Student: The target is the phosphoenolpyruvate-dependent sugar phosphotransferase system EIIA 2 from Fusobacteriaceae.

Target sequence: MINIIDNKSVSKNEILKIMVSNMVENSDLISDKDIFYKEVLERENVGTTGIGMGVAIPHARTEVVKDIVVSVALLKRPVNFDSLDGEKVKIVILVGAPKGESKKYLELLSSLAKIFRDKKIRESILESTTTECLIEAIAEIG

Starting antibody Fv, VH and VL: VH: QITLKESGPTLVKPTQTLTLTCTVSGFSLTYDFVHWIRQPPGKALEWLGVIGINGETKYNAAFMSRLTITKDNSKNQVVLTMNNMDPVDTATYYCARREWLHLHLDYWGQGTLVTVSS VL: DIQMTQSPSSLSASVGDRVTITCKASQDILGYLAWYQQKPGKAPKLLIYDADIRFTGVPDRFSGSGYGTDFTFTISSLQPEDIATYFCQQLYSLPWTFGQGTKLEIK

A model of the two together, with the target as the first chain:
């Protein structure tokens, strides 16, 4: 699931709430959105998932997710994720996974972090002005 | 191959400052965290602190007044400095990696025993 | 600080036995718990993270379970090379804290 979010002055928590709601509206893989949202926030509160350079990868492994689900959002306005490089975030990759998907979940998170550290990939995503352009930019990622 | 190796003095006198260097290979200090942990002989492991990708640090409050962690990304080195050493600080000191997004210490150095005595 | 209490503090078992070690957190840590093996004179090795996920290369005989405050580590069929001390660690809140360890010996 891929979106451009027109976020006025919203917080990290509100962006994550929007993204979780969008996932539930577009998939039956999440059986309880409030539990999933809570667990994503709890993971984020243990330590920021802002990997730097305007990217965050919030995530949770939980019983309310039936299969791995990934959503990518481009924010029109940067949002504070307390990233360790001090940069605000414009690209958010939200990942949900079931309790039974251990090895693939870790490999996915590591691969996403590696992919989004690539400046050309980030620039292609950031230059997208429509959802169609964003989908094309994401599709070029292997 | 991911490796971490602690180096520095093995004997320190009380009140002196300990400086240990963790040299890393196989991963980038610009993307992953390095934690310092110690183990007093026969006792539980104690978490000391962490340094992040932009040099931001967090310390265990019990050691915070005496502890400094710094790094040099170009040298692949993380440095622990601990002031005012006391015999109770005798321990094996470890550095360990945490991959940015994961909550576990997956690779540890072999450790270095530091003895504090006169 | 979150205290981690392991039980038992030491254990003696025979090759082929099922071994169970427990770890109790002083407050809810969800599933943010790891298990380590430490052999004498060596650094800890990560075995289990997120309470129940085996780390890469860890044999199937090692497993973990639990959520909240009560956690269990199991060796389904004890092998001679499993002589070690085993620790739990919570990664829910800084400072991260470790259990006091369980020393496992083979009869």
């Amino acid at each position: 699931m891929i979106n451009i979010i027109d976020n006025k002055s919203v917080s990290k928590n509100e962006i994550l709430k929007i993204m979780v709601s969008n996932m539930v509206e577009n998939s039956d893989l999440i059986s309880d959105k409030d539990i999933f949202y809570k667990e994503v926030l709890e993971r984020e509160n243990v330590g920021t998932t802002g990997i730097g350079m305007g990217v965050a990868i919030p995530h949770a492994r939980t019983e309310v997710v039936k299969d791995i689900v990934v959503s990518v959002a481009l924010l029109k306005r940067p949002v504070n994720f307390d990233s360790l490089d001090g940069e605000k975030v414009k690209i958010v990759i939200l990942v949900g996974a079931p309790k039974g998907e251990s090895k693939k979940y870790l490999e996915l998170l590591s691969s996403l972090a590696k992919i989004f550290r690539d400046k050309k990939i980030r620039e292609s995503i950031l230059e997208s002005t429509t959802t169609e352009c964003l989908i094309e930019a994401i599709a070029e990622i292997g | 191959q991911i490796t971490l190796k602690e180096s520095g003095p093995t004997l320190v006198k009380p009140t002196q400052t300990l400086t240990l260097t963790c040299t890393v290979s196989g991963f980038s200090l610009t993307y992953d965290f390095v934690h310092w942990i110690r183990q007093p002989p026969g006792k539980a492991l104690e978490w000391l602190g962490v340094i992040g990708i932009n040099g931001e640090t967090k310390y265990n409050a019990a050691f915070m007044s005496r502890l400094t962690i710094t790094k040099d990304n170009s040298k692949n080195q993380v440095v622990l400095t601990m002031n005012n050493m006391d015999p109770v600080d005798t321990a094996t000191y470890y550095c360990a990696r945490r991959e940015w997004l994961h909550l576990h210490l997956d690779y540890w150095g072999q450790g270095t025993l530091v003895t504090v005595s006169s | 600080d979150i205290q981690m209490t392991q039980s038992p503090s030491s254990l003696s078992a025979s090759v082929g036995d099922r071994v169970t070690i427990t770890c109790k957190a002083s407050q809810d840590i969800l599933g943010y718990l790891a298990w380590y093996q430490q052999k004498p004179g060596k650094a800890p090795k990560l075995l289990i993270y997120d309470a129940d996920i085996r780390f890469t290369g860890v044999p199937d005989r090692f497993s973990g379970s639990g959520y909240g405050t009560d956690f269990t580590f199991t060796i389904s069929s004890l092998q001679p090379e499993d002589i070690a001390t085993y620790f739990c660690q919570q990664l829910y809140s800084l400072p991260w804290t470790f259990g006091q360890g369980t020393k496992l010996e083979i009869k």

Tutor: Every structure and change in binding described here is computed rather than measured.

Student: Numbering sequentially along each chain, what does VH L101Y do in CDR-H3?

Tutor: Predicted affinity falls. The leucine lies against target T49, I57, H59 and L109, while its backbone hydrogen-bonds to target R43 and H59. With tyrosine, no reliable binding arrangement emerges. Its rigid ring and polar hydroxyl probably fit this largely nonpolar pocket poorly.

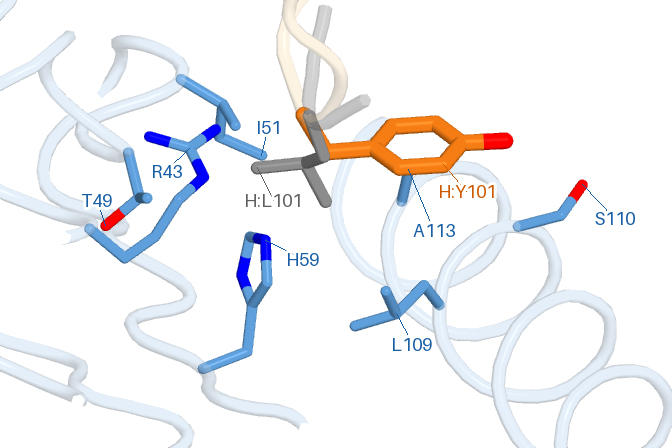
VH L101Y, with the old side chain gray, the new one orange and target residues, including R43, H59 and L109, blue. Throughout, dashed lines are the polar contacts of just the one model drawn; the discussion ignores those that don't recur across predictions.

Student: What about VL Y32D in CDR-L1?

Tutor: It is predicted to be damaging. The tyrosine rests against target R43 and V46, and the aspartate variant cannot be placed with confidence. A negative charge might seem suited to arginine, but it apparently cannot replace the ring's broad surface.

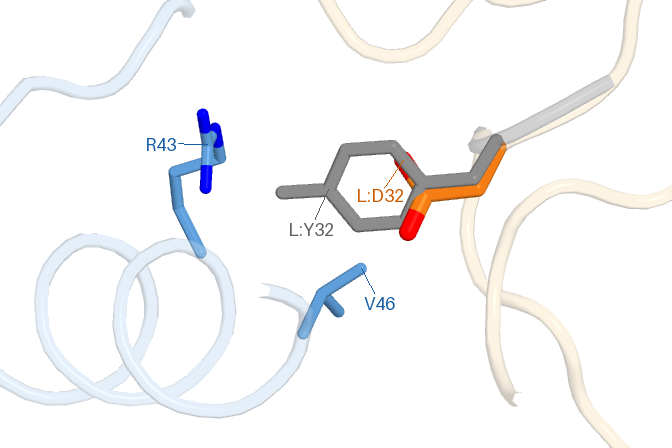
VL Y32D, overlaid on the parent's pose, with target R43 and V46.

Student: And VH Y31G in CDR-H1?

Tutor: That is computed to be unfavorable. The tyrosine contacts target R117 and hydrogen-bonds to it through the backbone, whereas the variant's binding mode is uncertain. Glycine could in principle keep a backbone bond, but it removes the side chain and may loosen the loop.

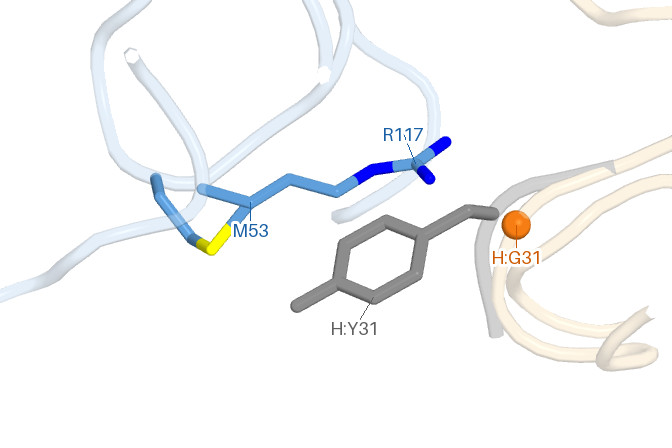
VH Y31G with target M53 and R117.

Student: How does VH W100L in CDR-H3 fare?

Tutor: Predicted affinity rises sharply, and this variant replaces the starting design as the parent. Tryptophan touches target T49, G50 and I51, while leucine keeps only I51. Elsewhere, VH N54 loses contact with target D85, and VL D50 loses its salt bridge to target R61. These losses do not explain the gain. Perhaps a slimmer hydrophobic side chain lets the loop settle more comfortably.

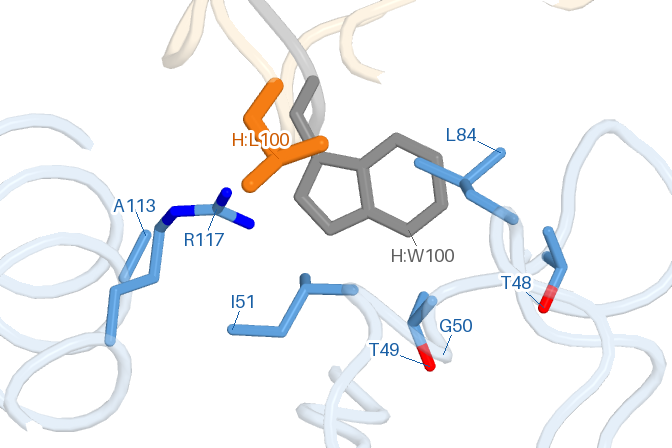
VH W100L with target residues including T49, G50 and I51.

Student: What does VH L101Y do in this parent?

Tutor: It is predicted to be severely damaging. Here the leucine nestles among target T49, I51, I57, H59, L109 and A113, with a backbone hydrogen bond to R43. Tyrosine again yields no dependable pose, suggesting that shrinking its neighbor makes no room for a ring.

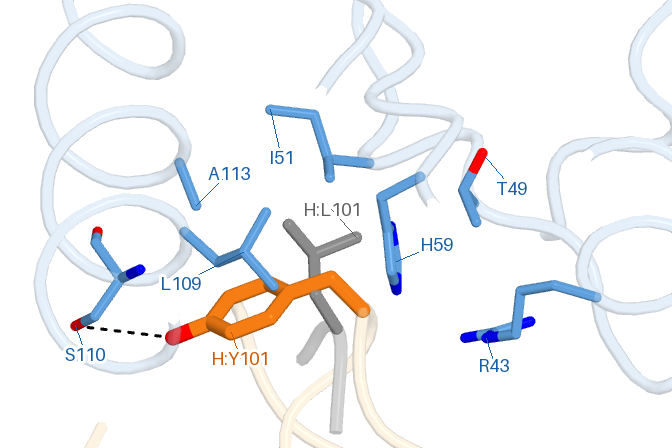
VH L101Y with target residues including I51, L109 and A113.

Student: And VH L101M?

Tutor: Predicted affinity falls steeply. The leucine's pocket contacts give way to an uncertain placement of the antibody. Methionine is hydrophobic too, but longer, unbranched and more flexible, so the pocket seems to select for leucine's shape.

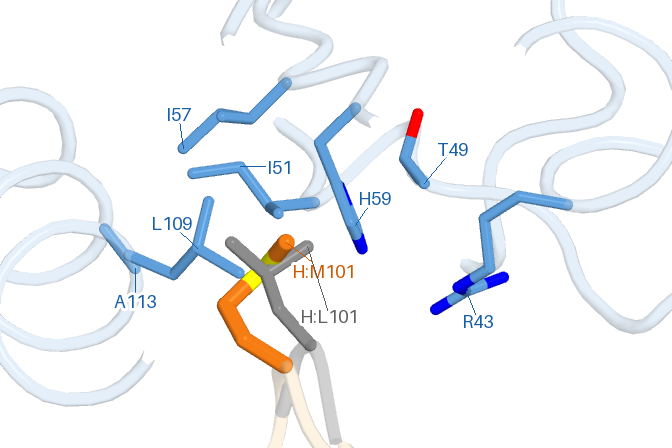
VH L101M with target residues including T49, I57 and L109.

Student: What happens with VH E56D in CDR-H2?

Tutor: The replacement is computed to be unfavorable. Glutamate only grazes target L84, and the shorter aspartate has no consistent target contact, although VL D50 regains its salt bridge to target R61. Reach may matter, but the contacts offer little explanation.

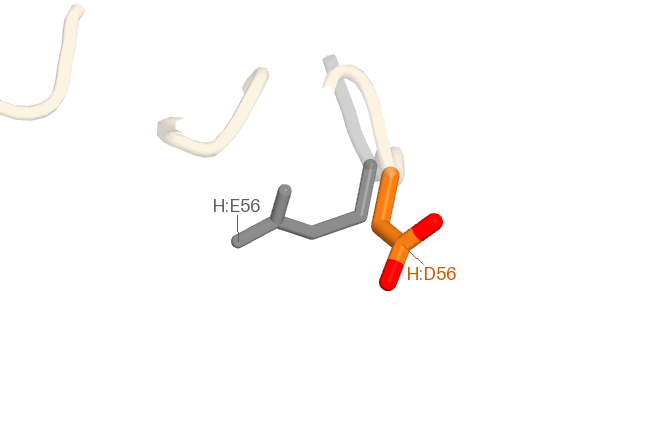
VH E56D, with the parent overlaid on the variant's pose and no target residue near enough to draw.

Student: How about VL Y32V?

Tutor: Predicted affinity falls. Valine keeps the contact with target V46 but loses R43. The contact of VH N54 with target D85 and the salt bridge of VL D50 both return, without compensating. Together with the aspartate variant, this suggests that the position needs a side chain large enough to span both target R43 and V46.

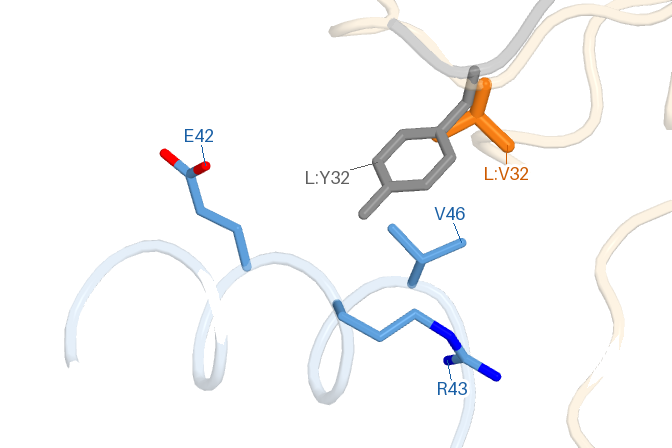
VL Y32V with target E42, R43 and V46.

Student: What does VH L100M do?

Tutor: It is predicted to be tolerated, with no clear gain, so leucine stays. Methionine keeps target I51 and also reaches R117. Unlike VH 101, this position appears to accept either aliphatic shape.

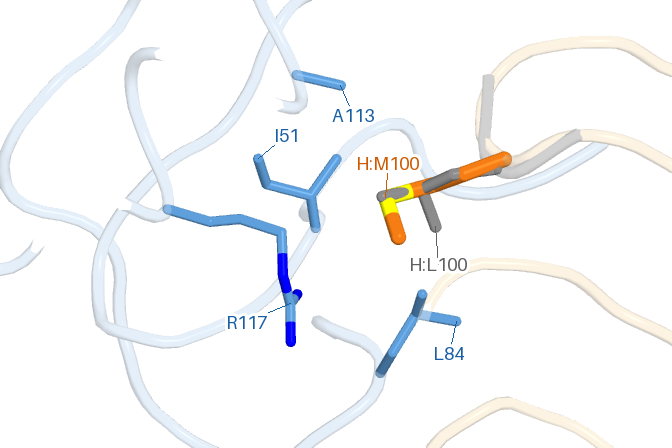
VH L100M with target I51, L84, A113 and R117.

Student: And VL D50Y in CDR-L2?

Tutor: This is predicted to be advantageous, and the variant becomes the parent. The aspartate only brushes target R61. Tyrosine makes a backbone hydrogen bond to R61 and lies against target L106. VL I53 also gains L106, while VH N54 gains contact with target D85 and a hydrogen bond to the backbone of target L84. Covering a nonpolar leucine plausibly offers more than a salt bridge that comes and goes between variants.

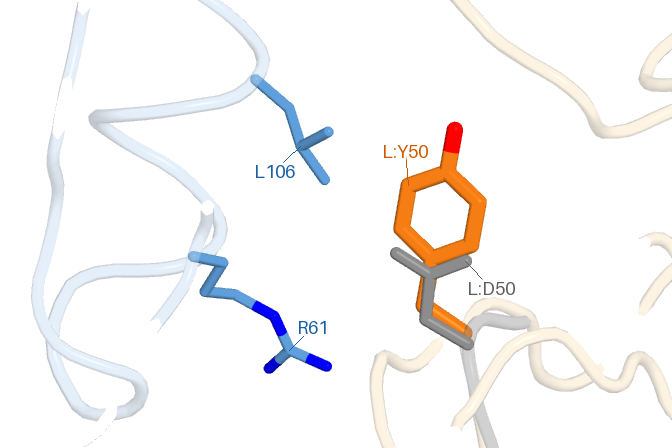
VL D50Y with target R61 and L106.

Student: How does VH Y31T compare?

Tutor: Predicted affinity is essentially unchanged, and the parent keeps tyrosine. Contact with target R117 becomes marginal, VH L100 gains target A113, and VH N54 loses its hydrogen bond to target L84. The ring therefore seems dispensable here, which fits the idea that glycine's cost in the starting design comes from flexibility.

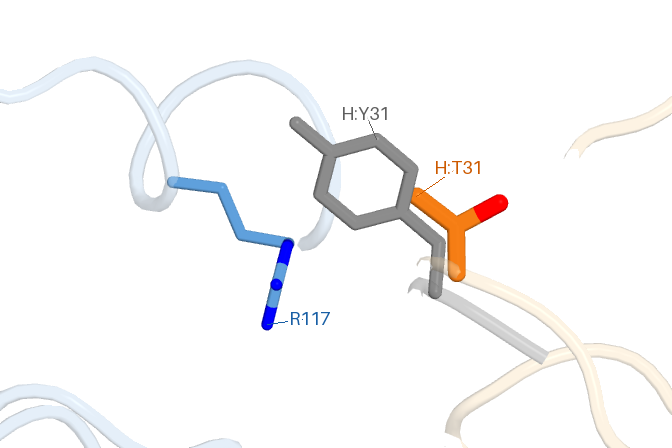
VH Y31T with target R117.

Student: What about VL Y49I, in the framework?

Tutor: It is computed to be favorable and is carried into the new parent. Tyrosine sits against target L106, whereas isoleucine hardly reaches it, so the contacts do not account for the improvement. One possibility is that a smaller residue eases crowding beside VL Y50.

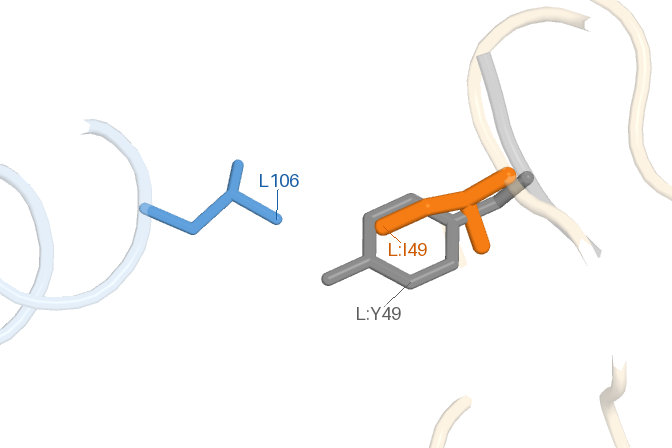
VL Y49I with target L106.

Student: What comes of VL I53Y in CDR-L2?

Tutor: Predicted affinity holds about level, so isoleucine remains. Both residues touch target S102 and L106, but tyrosine trades target R61 for K103, and VH H102 loses target L109. VH L100 meanwhile gains target A113. These shifts may simply cancel.

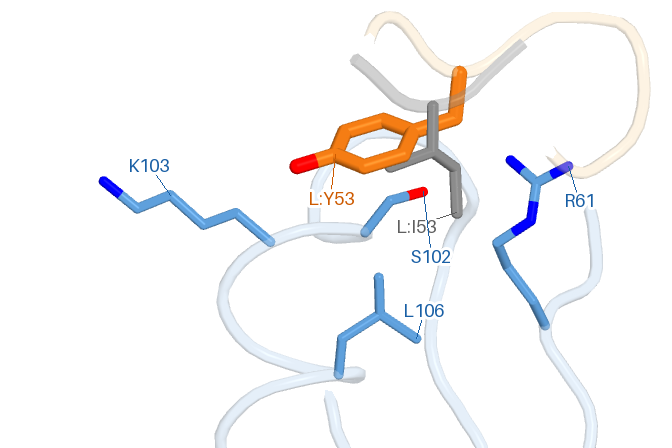
VL I53Y with target R61, S102, K103 and L106.

Student: And VH N54M in CDR-H2?

Tutor: It is computed to be neutral, leaving the parent as it is. Asparagine and methionine both lie against target D85, suggesting that this contact does not depend on a polar amide.

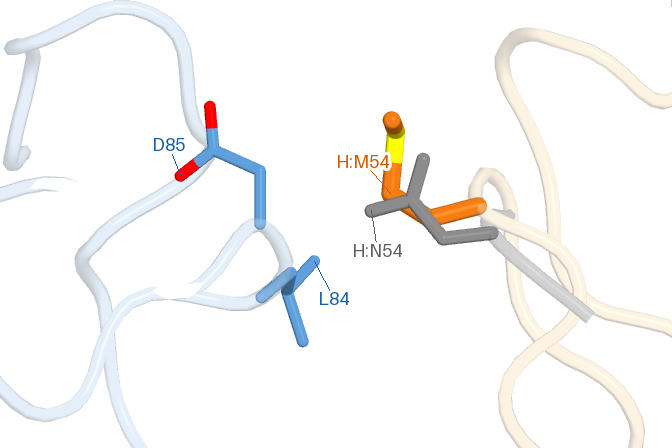
VH N54M with target L84 and D85.

Student: Which variant ranks highest overall?

Tutor: The one combining VH W100L, VL D50Y and VL Y49I. Its predicted affinity is far above that of the starting design, and its interface is modelled with confidence.

Its sequence: VH: QITLKESGPTLVKPTQTLTLTCTVSGFSLTYDFVHWIRQPPGKALEWLGVIGINGETKYNAAFMSRLTITKDNSKNQVVLTMNNMDPVDTATYYCARRELLHLHLDYWGQGTLVTVSS VL: DIQMTQSPSSLSASVGDRVTITCKASQDILGYLAWYQQKPGKAPKLLIIYADIRFTGVPDRFSGSGYGTDFTFTISSLQPEDIATYFCQQLYSLPWTFGQGTKLEIK

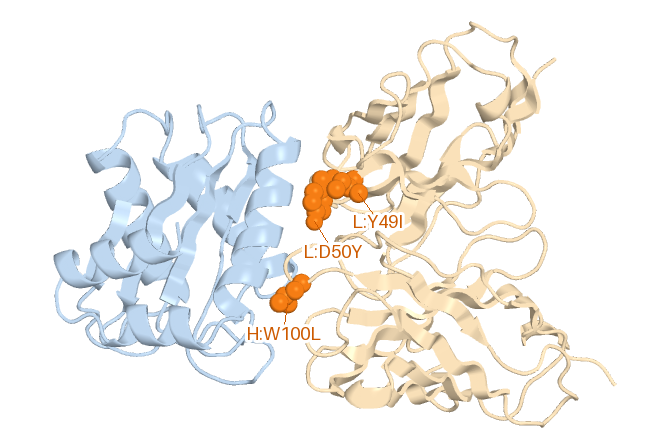
The whole final complex, with the target pale blue, the binder pale orange and side chains that differ from the start as orange spheres.

Student: What does this target want from a binder?

Tutor: The predictions favor an interface centered on CDR-H3, with leucine at VH 101 among target T49, I51, I57, L109 and A113, and leucine or methionine at VH 100 against target I51. Nearby, VH E99 and H102 hydrogen-bond to target S110, and VH L103 meets target R43 and V46, though no variant tests these three positions.

In VL, they favor tyrosine at 32 across target R43 and V46, tyrosine at 50 against target L106, and isoleucine beside it at 49. VL D52, also untested, supplies a salt bridge to target R61. There is more latitude at VH 31, VH 54 and VL 53, which accept threonine, methionine and tyrosine respectively.

The predictions argue against tryptophan at VH 100, tyrosine or methionine at VH 101, glycine at VH 31, aspartate at VH 56, and aspartate or valine at VL 32. Side-chain fit appears to matter more than touching additional target residues.